# Editing a nanobody against an OmpA family protein

The site on this OmpA family protein from Persicimonas caeni poses a mixed chemical problem. Small and nonpolar residues on a helix sit among charged ones, with loops and a strand nearby, so a binder must cover a hydrophobic patch while giving the surrounding carboxylates polar partners. All structures and binding outcomes here are computed predictions, not measurements.

Target sequence: MEKIYFDTNRATIRERSHRILDEIVTVLRTHPEIAKVRVEGHTDSKGSDAHNLELSQKRADAVVGYLVEKGIDASRLEAKGYGETKPIADNGTAEGREKNRRVTFTILEGEEEAKVETEDVETK

Starting nanobody: EVQLVESGGGQVETGGSLRLSCQASGSLSSISFMAWFRQRPGKEREFVATIYIADDGATYGSSVKGRFTISRDNAKSTVYLQMNSLKPEDTAVYYCYAYASGVQSWGQGTQVTVSS

The two are predicted to dock like this:
Amino acid sequence: MEKIYFDTNRATIRERSHRILDEIVTVLRTHPEIAKVRVEGHTDSKGSDAHNLELSQKRADAVVGYLVEKGIDASRLEAKGYGETKPIADNGTAEGREKNRRVTFTILEGEEEAKVETEDVETK
Amino acid sequence: EVQLVESGGGQVETGGSLRLSCQASGSLSSISFMAWFRQRPGKEREFVATIYIADDGATYGSSVKGRFTISRDNAKSTVYLQMNSLKPEDTAVYYCYAYASGVQSWGQGTQVTVSS
């Protein structure tokens, strides 16, 4: 999974992350069977729980805004910040904290149908 | 639910300026960002500008960057689009947009006509 970059303690999407988001726009545009996607924001363990929850929500909202600017229907999108509650790496190291500062995309509706339709389209 | 009402559209000469306003009402606390889109004659709707409520960050479509400015008045729940150096290509219906907790809201649109 490619990483979406934010400045420390900010919700602004950095320019270098636009390439990754544009690829996601293309996937959503070409796969309308993906009916609902949650954009999930995460932080490392530095800072208070309340601050990290708010920051992660703002980061998820910024990603949704980018997708809508590119033409994705907002009814297909929701944003949820999780703060520091779902680590994927060791918060005791700088490398682990960097991995935890992330945004992920979870398909809520259409994953099974999308996989089948994509395979059918490719064989035709 | 959020209701949006645009105003400020009209006719103006090339090189002129207009300021569009969008008044929001309803469940305002859940709004994450507001935006302007436009639909030029015979074209698909296109993005113009976005403002994020959390930090007032703004982004612009490439065709309007440097000429248009999006802003808001938090006390009045109003978002503005200042359009300077207008060109005939800016002629369109301009729509206000809001995203709130997975729900999008659109205004009715306001016509902007730029004469040569």
């Amino acid at each position: 999974m490619e990483k979406i970059y934010f400045d420390t303690n900010r919700a602004t999407i950095r320019e270098r992350s636009h390439r990754i988001l544009d690829e996601i726009v293309t996937v959503l545009r070409t796969h309308p069977e993906i009916a609902k996607v949650r954009v999930e924001g995460h932080t490392d363990s530095k800072g208070s729980d309340a601050h990290n929850l708010e920051l992660s929500q703002k980061r998820a909202d910024a990603v949704v805004g980018y997708l809508v600017e590119k033409g994705i229907d907002a009814s297909r999108l929701e944003a949820k910040g999780y703060g520091e509650t779902k680590p994927i790496a060791d918060n005791g190291t700088a490398e682990g904290r960097e991995k935890n500062r992330r945004v992920t995309f979870t398909i809520l509706e259409g994953e099974e149908e999308a996989k089948v339709e994509t395979e059918d389209v490719e064989t035709k | 639910e959020v209701q949006l009402v645009e105003s400020g559209g009209g006719q103006v000469e090339t090189g002129g300026s207009l300021r569009l306003s969008c008044q929001a009402s309803g469940s305002l606390s859940s709004i994450s960002f507001m935006a302007w889109f436009r639909q030029r004659p015979g074209k698909e709707r296109e993005f113009v500008a976005t403002i994020y409520i959390a930090d007032d960050g703004a982004t612009y479509g490439s065709s309007v960057k440097g000429r248009f400015t999006i802003s808001r008045d938090n006390a009045k729940s109003t978002v503005y689009l200042q359009m300077n150096s207008l060109k005939p290509e800016d002629t369109a219906v301009y729509y206000c947009y809001a995203y709130a907790s997975g729900v999008q809201s659109w205004g009715q649109g306001t016509q902007v006509t730029v004469s040569s």

Numbering is sequential along each chain and follows no antibody scheme. In the starting complex, the nanobody's Phe33, Tyr52, Tyr97 and Tyr99 cover target Ala62, Val64, Gly65, Val68 and Ala74. Binder Thr50, Tyr52 and Thr59 hydrogen-bond to target Glu69, and binder Gln104 to target Asp73. Every edit is in the nanobody, and each variant is built on and compared with the baseline, the best design so far.

## Variant 1: Ser32Ala/Gly57Tyr

Ser32 in CDR1 rests against target Asp61 and hydrogen-bonds to it, while Gly57 in CDR2 has no stable contact. With Ser32Ala/Gly57Tyr, interaction with the target is predicted to be favoured, and both edits enter the baseline.

Ala32 still touches target Asp61 without the hydrogen bond, and Tyr57 just grazes target Thr12. That bond appears dispensable, but the contacts do not clearly explain the gain, and neither edit can be credited alone.

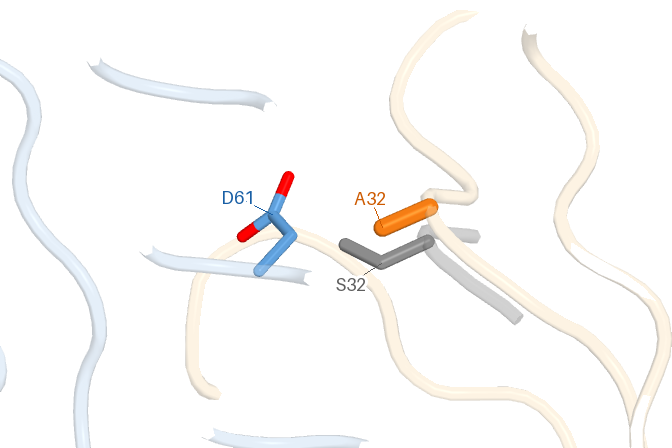
Ser32Ala beside target Asp61, with the old side chain gray, the new one orange and the target residue blue. In every panel, a dashed line is a polar contact in that particular model; the text counts only contacts that most of the models share.

## Variant 2: Tyr52Arg/Tyr97Trp

Tyr52 in CDR2 lies over target Ala62 and Gly65, and Tyr97 in CDR3 meets target Val68. Benchmarked against the baseline, Tyr52Arg/Tyr97Trp ranks far lower for predicted binding and is dropped.

The model finds no reliable bound arrangement. A charge over a nonpolar patch, a bulkier ring beside the valine, or both could be responsible.

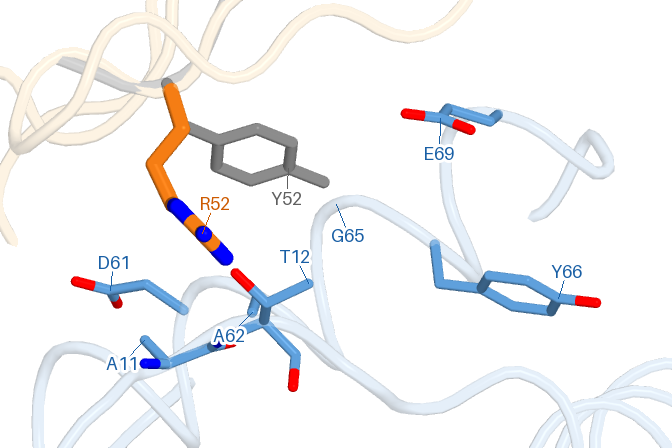
Tyr52Arg laid onto the earlier design's pose, near target Ala62, Gly65, Tyr66 and Glu69.

## Variant 3: Gly102Ala

Gly102 in CDR3 only brushes target Leu77. Gly102Ala adds a methyl group, and the resulting nanobody is predicted to bind about as tightly as the baseline, which stays unchanged.

Ala102 rests against Glu78 on the target's strand. A methyl group beside a charged residue apparently adds too little to matter.

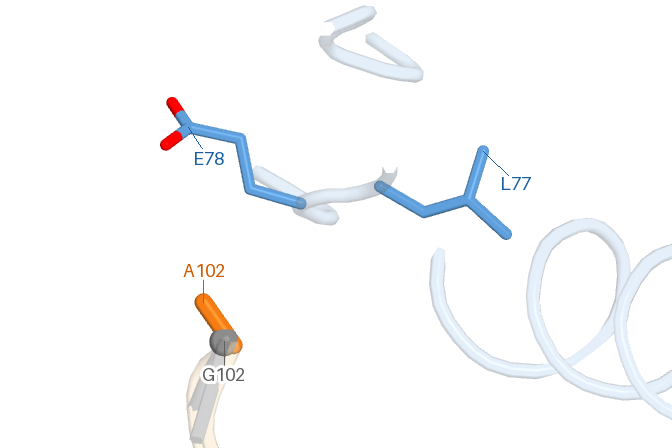
Gly102Ala with target Leu77 and Glu78.

## Variant 4: Gly102Asn

Gly102Asn puts an amide side chain in place of the same glycine near target Leu77. Per the model, binding moves sharply upward, and Asn102 joins the baseline.

Asn102 contacts target Glu78 and Ala79 and hydrogen-bonds to the backbone of the latter. Since alanine also reaches the glutamate without benefit, the gain probably comes from engaging target Ala79. Backbone groups in a strand are held fairly still, which makes them good partners for an amide.

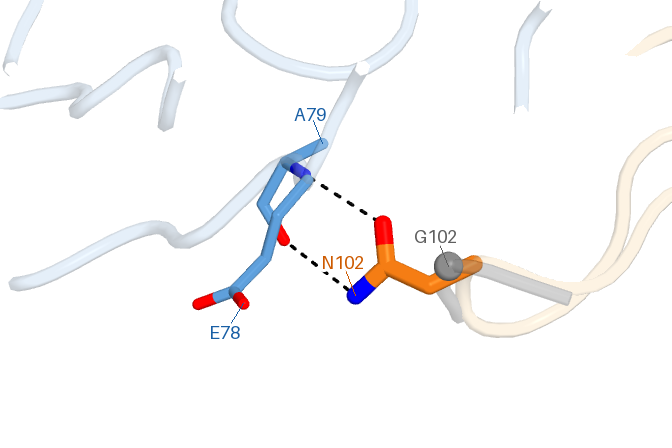
Gly102Asn with target Glu78 and Ala79.

## Variant 5: Ser29Asp

Ser29 in CDR1 makes no lasting contact with the target. The Ser29Asp variant is essentially no different from the baseline in predicted binding and is not kept.

Asp29 also finds no partner, so the added charge probably lies too far from the interface to count.

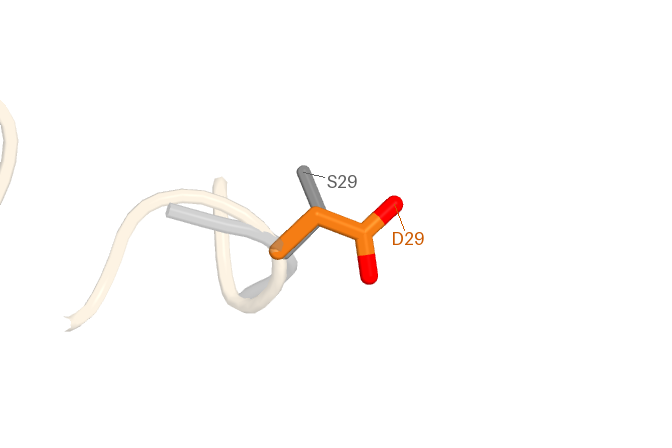
Ser29Asp, with no target residue close enough to draw.

## Variant 6: Phe33Asn

Phe33 in CDR1 sits against target Gly65 in the baseline. Under Phe33Asn, interaction is predicted to be strongly disfavoured, so phenylalanine stays.

No well-defined complex emerges. Glycine leaves a shallow hollow on a helix surface that a flat ring can cover, and a small polar amide probably cannot do the same.

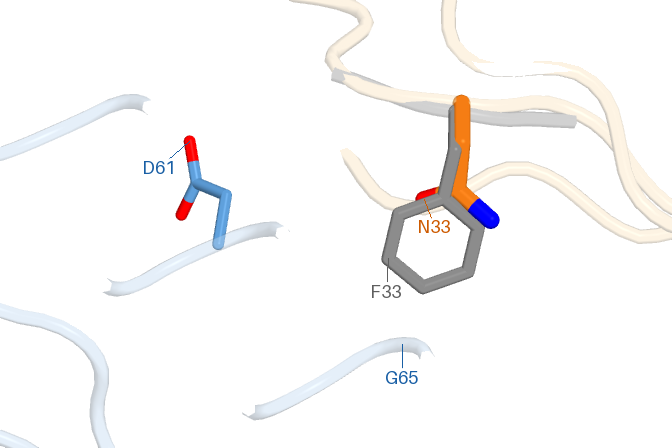
Phe33Asn overlaid on the earlier design's pose, with target Asp61 and Gly65.

## Variant 7: Tyr52Arg

Tyr52Arg now comes alone, replacing a ring that covers target Ala62 and Gly65 and hydrogen-bonds to target Glu69. Against the baseline, it ranks far lower for predicted binding and is set aside.

The nanobody cannot be placed with confidence, so this edit suffices for a loss like that in variant 2. Arginine could in principle pair with the glutamate, but it seems unable to replace a rigid ring that both packs and positions a hydroxyl.

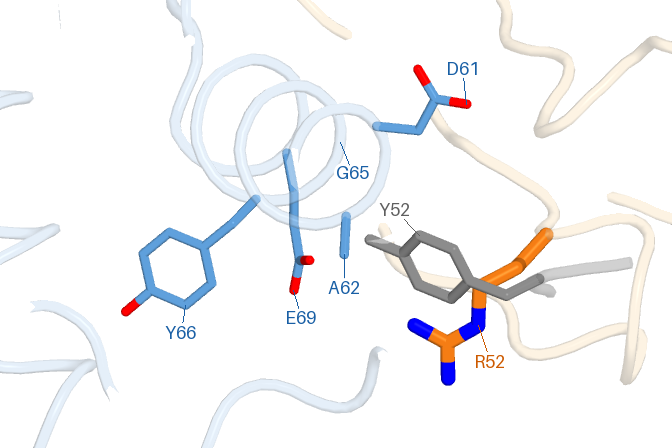
Tyr52Arg with target Asp61, Ala62, Gly65, Tyr66 and Glu69.

## Variant 8: Asp55Phe/Tyr57Phe

In CDR2, Asp55 forms a salt bridge with target Arg10 and a hydrogen bond to target Thr12, which binder Tyr57 also touches. Asp55Phe/Tyr57Phe gives a nanobody expected to bind about as tightly as the baseline, and neither edit is carried forward.

Phe55 contacts target Ala11 and makes a backbone hydrogen bond to target Arg10, while Phe57 stays on target Thr12. Elsewhere, binder Asn102 loses its packing against target Ala79. Gains and losses may cancel, or this target loop may contribute little.

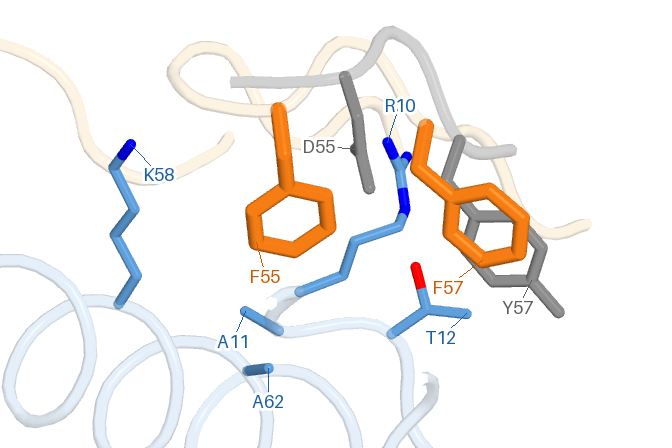
Asp55Phe/Tyr57Phe with target Arg10, Ala11, Thr12, Lys58 and Ala62.

## Variant 9: Phe33Tyr

Phe33Tyr adds a hydroxyl to the ring facing target Gly65. This variant is predicted to be a much weaker binder than the baseline and is discarded.

Its placement on the target is uncertain. Being aromatic is evidently not enough here: the hydroxyl may lack room, or may be buried without a partner.

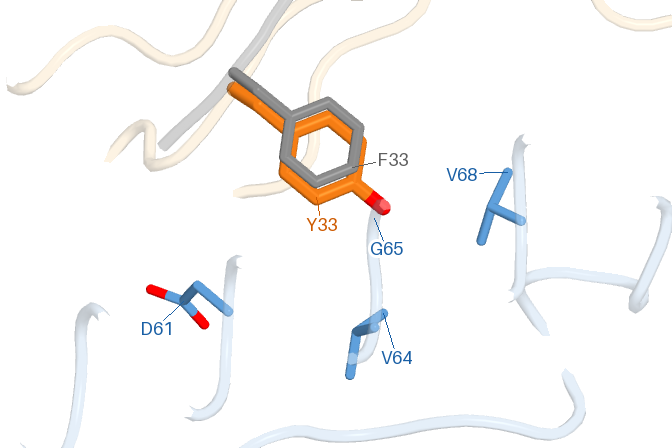
Phe33Tyr with target Asp61, Val64, Gly65 and Val68.

## Variant 10: Phe33Leu/Tyr52Leu

Both rings touch target Gly65, and Tyr52 also engages target Ala62 and Glu69. With Phe33Leu/Tyr52Leu, the modelled interaction is heavily disfavoured, and the baseline stands.

There is no dependable pose to inspect. Leucine keeps hydrophobicity but offers neither a flat face nor a hydroxyl. Either lack could matter, and the pair does not separate the two positions.

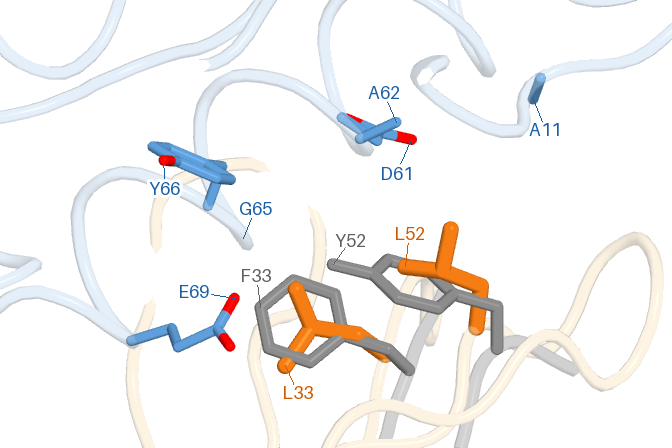
Phe33Leu/Tyr52Leu with target Asp61, Ala62, Gly65 and Glu69.

## Variant 11: Phe33Leu

Phe33Leu alone replaces one ring over target Gly65 and leaves binder Tyr52 intact. Compared with the baseline, it ranks far lower for computed binding and is not adopted.

Again the model settles on no clear complex, so this edit is damaging by itself. A branched side chain probably fits the helix less closely than a phenyl ring.

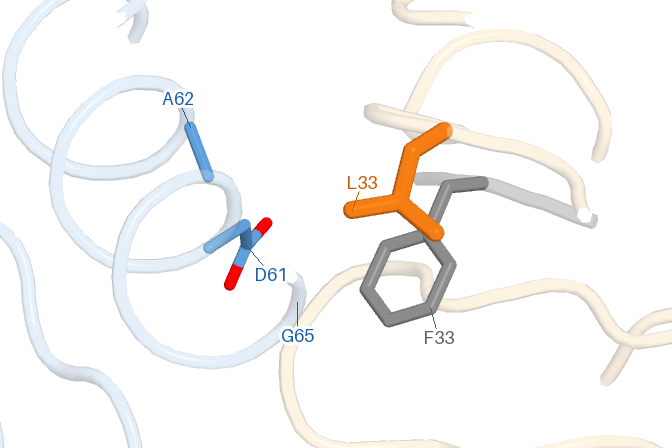
Phe33Leu with target Asp61, Ala62 and Gly65.

## Variant 12: Tyr97Thr

Tyr97Thr shortens the CDR3 side chain that leans on target Val68. The result is predicted to be a looser binder than the baseline, so tyrosine remains.

Thr97 has no persistent target contact, and binder Gln104 loses its hydrogen bond to target Asp73. The ring may both cover the valine and help position the rest of CDR3.

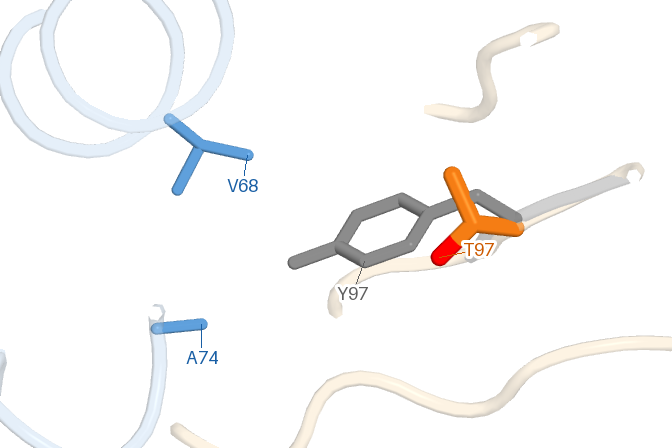
Tyr97Thr with target Val68 and Ala74.

## Variant 13: Ala32Asn/Phe33Asn

These CDR1 neighbours touch target Asp61 and Gly65, respectively. Per the model, binding after Ala32Asn/Phe33Asn moves steeply downward, and both edits are dropped.

No trustworthy binding geometry results. Phe33Asn has this effect alone, so the variant shows only that Asn32 does not rescue it.

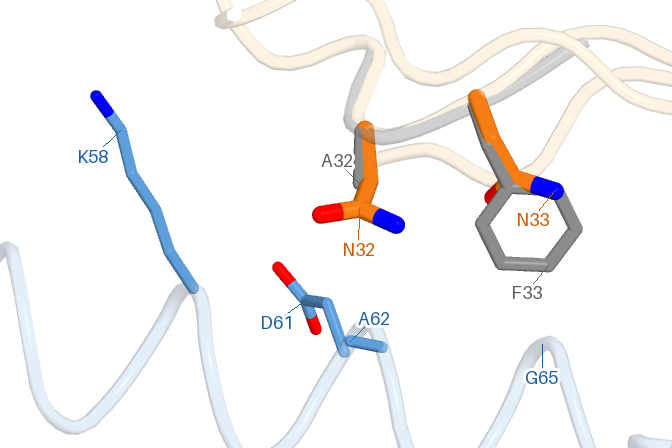
Ala32Asn/Phe33Asn laid onto the earlier design's pose, with target Lys58, Asp61, Ala62 and Gly65.

## Variant 14: Phe33Pro/Ala54Val

Phe33 covers target Gly65, while Ala54 in CDR2 touches target Lys58. The Phe33Pro/Ala54Val variant is a far weaker binder than the baseline in the prediction and is not kept.

The complex is poorly defined. Proline removes the ring and constrains the backbone, making it the likelier cause, although the effect of Val54 is not isolated.

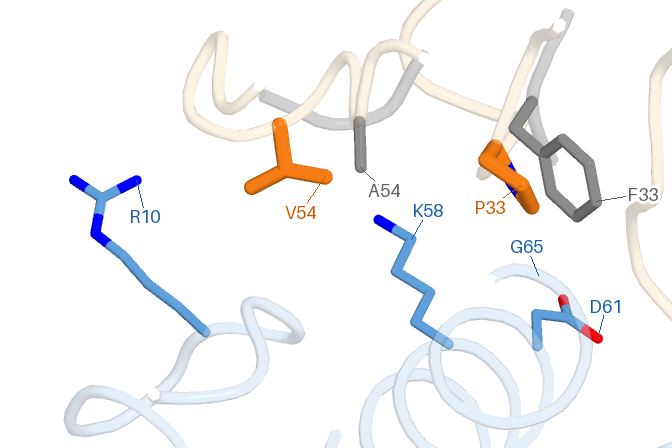
Phe33Pro/Ala54Val with target Arg10, Lys58, Asp61 and Gly65.

## Variant 15: Tyr52His/Tyr99Leu

Tyr52 engages target Ala62, Gly65 and Glu69, and Tyr99 in CDR3 spans target Val64 and Ala74. Under Tyr52His/Tyr99Leu, interaction is expected to be strongly disfavoured, and both tyrosines stay.

The model offers no convincing placement. Histidine may fall short of the glutamate, and leucine may cover less nonpolar surface, but their shares of the loss are unknown.

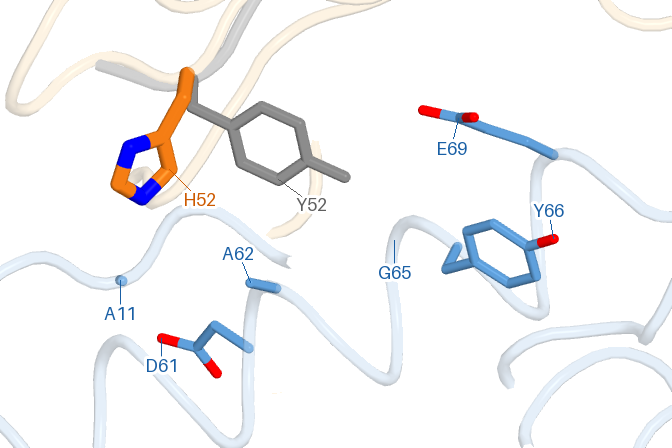
Tyr52His superimposed on the earlier design's pose, near target Ala62, Gly65, Tyr66 and Glu69.

## Variant 16: Asn102Gln

Asn102Gln adds a methylene to the side chain that touches target Glu78 and Ala79 and bonds to the latter's backbone. Benchmarked against the baseline, it ranks much lower for predicted binding, and asparagine is retained.

Gln102 still meets target Glu78 but loses both interactions with target Ala79. The longer side chain probably carries the amide out of register, which supports the reading of variant 4.

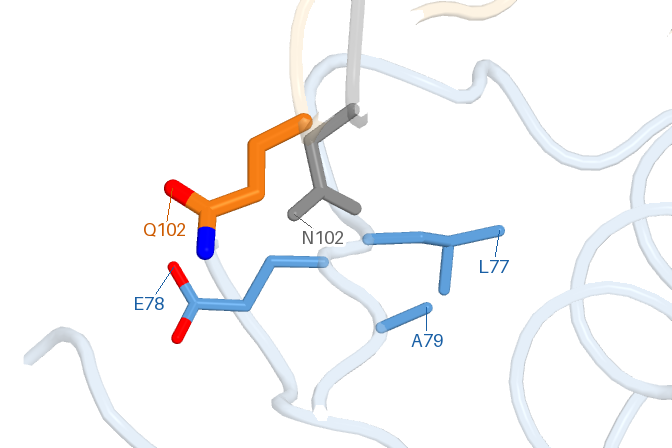
Asn102Gln with target Leu77, Glu78 and Ala79.

## Variant 17: Tyr97Phe/Tyr99Asp

Tyr97 contacts target Val68, and Tyr99 contacts target Val64 and Ala74. Tyr97Phe/Tyr99Asp yields a nanobody modelled as binding far more loosely than the baseline, so it is set aside.

No reliable pose is found. A carboxylate facing nonpolar residues on an already acidic surface is the more plausible cause, though loss of the hydroxyl at binder position 97 may contribute.

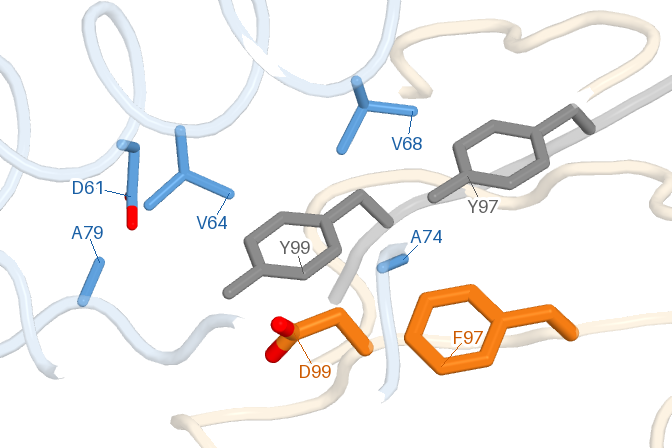
Tyr97Phe/Tyr99Asp with target Asp61, Val64, Val68, Ala74 and Ala79.

## Variant 18: Tyr97Gln

Tyr97Gln swaps the ring on target Val68 for a flexible polar side chain. Computed binding moves far downward from the baseline, and the edit is dropped.

Gln97 only skims target Val68 and Ala74. Like threonine, it probably lacks the broad nonpolar face this spot suits. The contacts do not explain why it fares worse than threonine.

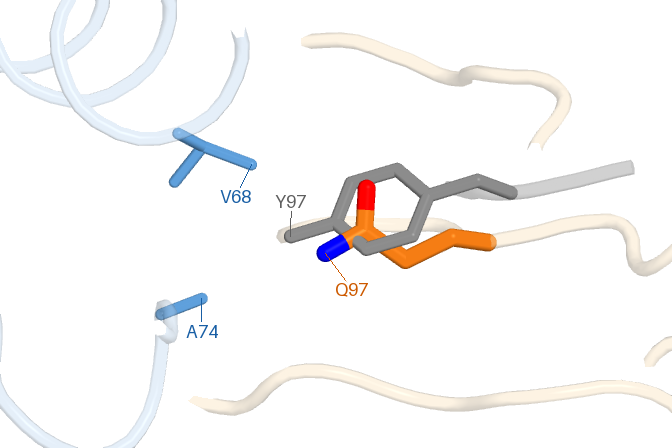
Tyr97Gln with target Val68 and Ala74.

## Variant 19: Ala100Lys

Ala100 in CDR3 has no stable contact with the target. The Ala100Lys variant is predicted to be a stronger binder than the baseline and replaces it.

Lys100 makes no steady contact either, and the salt bridge between binder Asp55 and target Arg10 is lost, so the contacts do not account for the gain. Longer-range attraction to the site's acidic residues is one possibility.

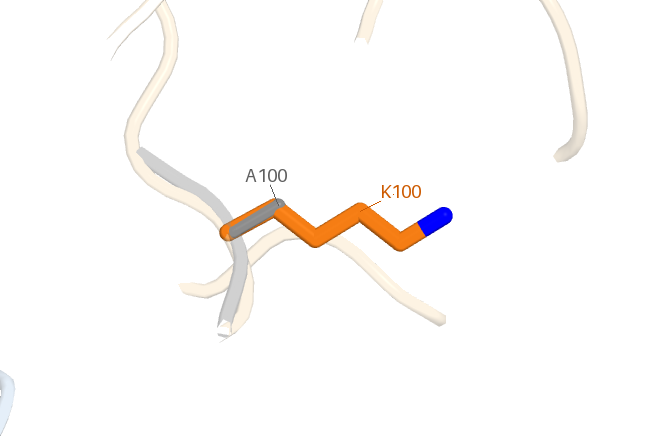
Ala100Lys, with no target residue near enough to show.

## Ser32Ala/Gly57Tyr/Ala100Lys/Gly102Asn

The best design overall carries these four edits. Its predicted binding is far better than that of the starting nanobody, and its interface is modelled with confidence.

Final sequence: EVQLVESGGGQVETGGSLRLSCQASGSLSSIAFMAWFRQRPGKEREFVATIYIADDYATYGSSVKGRFTISRDNAKSTVYLQMNSLKPEDTAVYYCYAYKSNVQSWGQGTQVTVSS

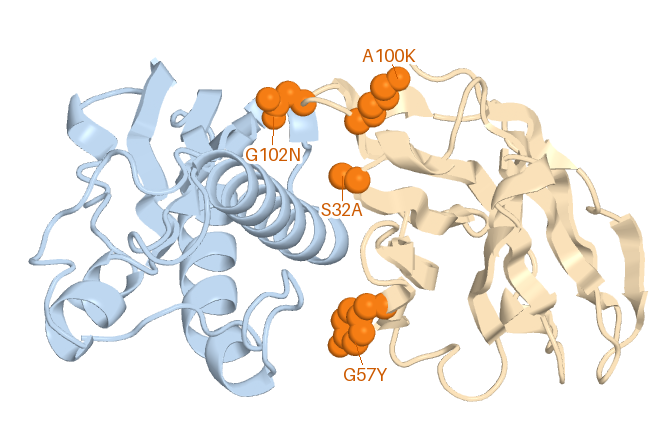
The whole final complex, with the target pale blue, the binder pale orange and the side chains that differ from the start as orange spheres.

## What this target wants from a binder

The predictions favour an aromatic core over the target's helical face. Binder position 33 prefers phenylalanine over target Val64 and Gly65, where even tyrosine and leucine fare badly. Binder Tyr52 covers target Ala62 and Gly65 and joins binder Thr50 and Thr59 in hydrogen-bonding to target Glu69. Binder Tyr97 suits target Val68. Binder Tyr99, on target Val64 and Ala74, also looks worth keeping, though it is only edited alongside other positions.

At the rim, the clearest predicted gain comes from asparagine at binder position 102, whose length appears to suit the backbone of target Ala79. The predictions also favour binder Lys100 and the Ala32/Tyr57 pair, for less certain reasons, while binder positions 29, 55 and 57 tolerate the other edits tried.

They argue against reshaping the core rings, replacing them with polar or charged side chains, or lengthening the amide at binder position 102.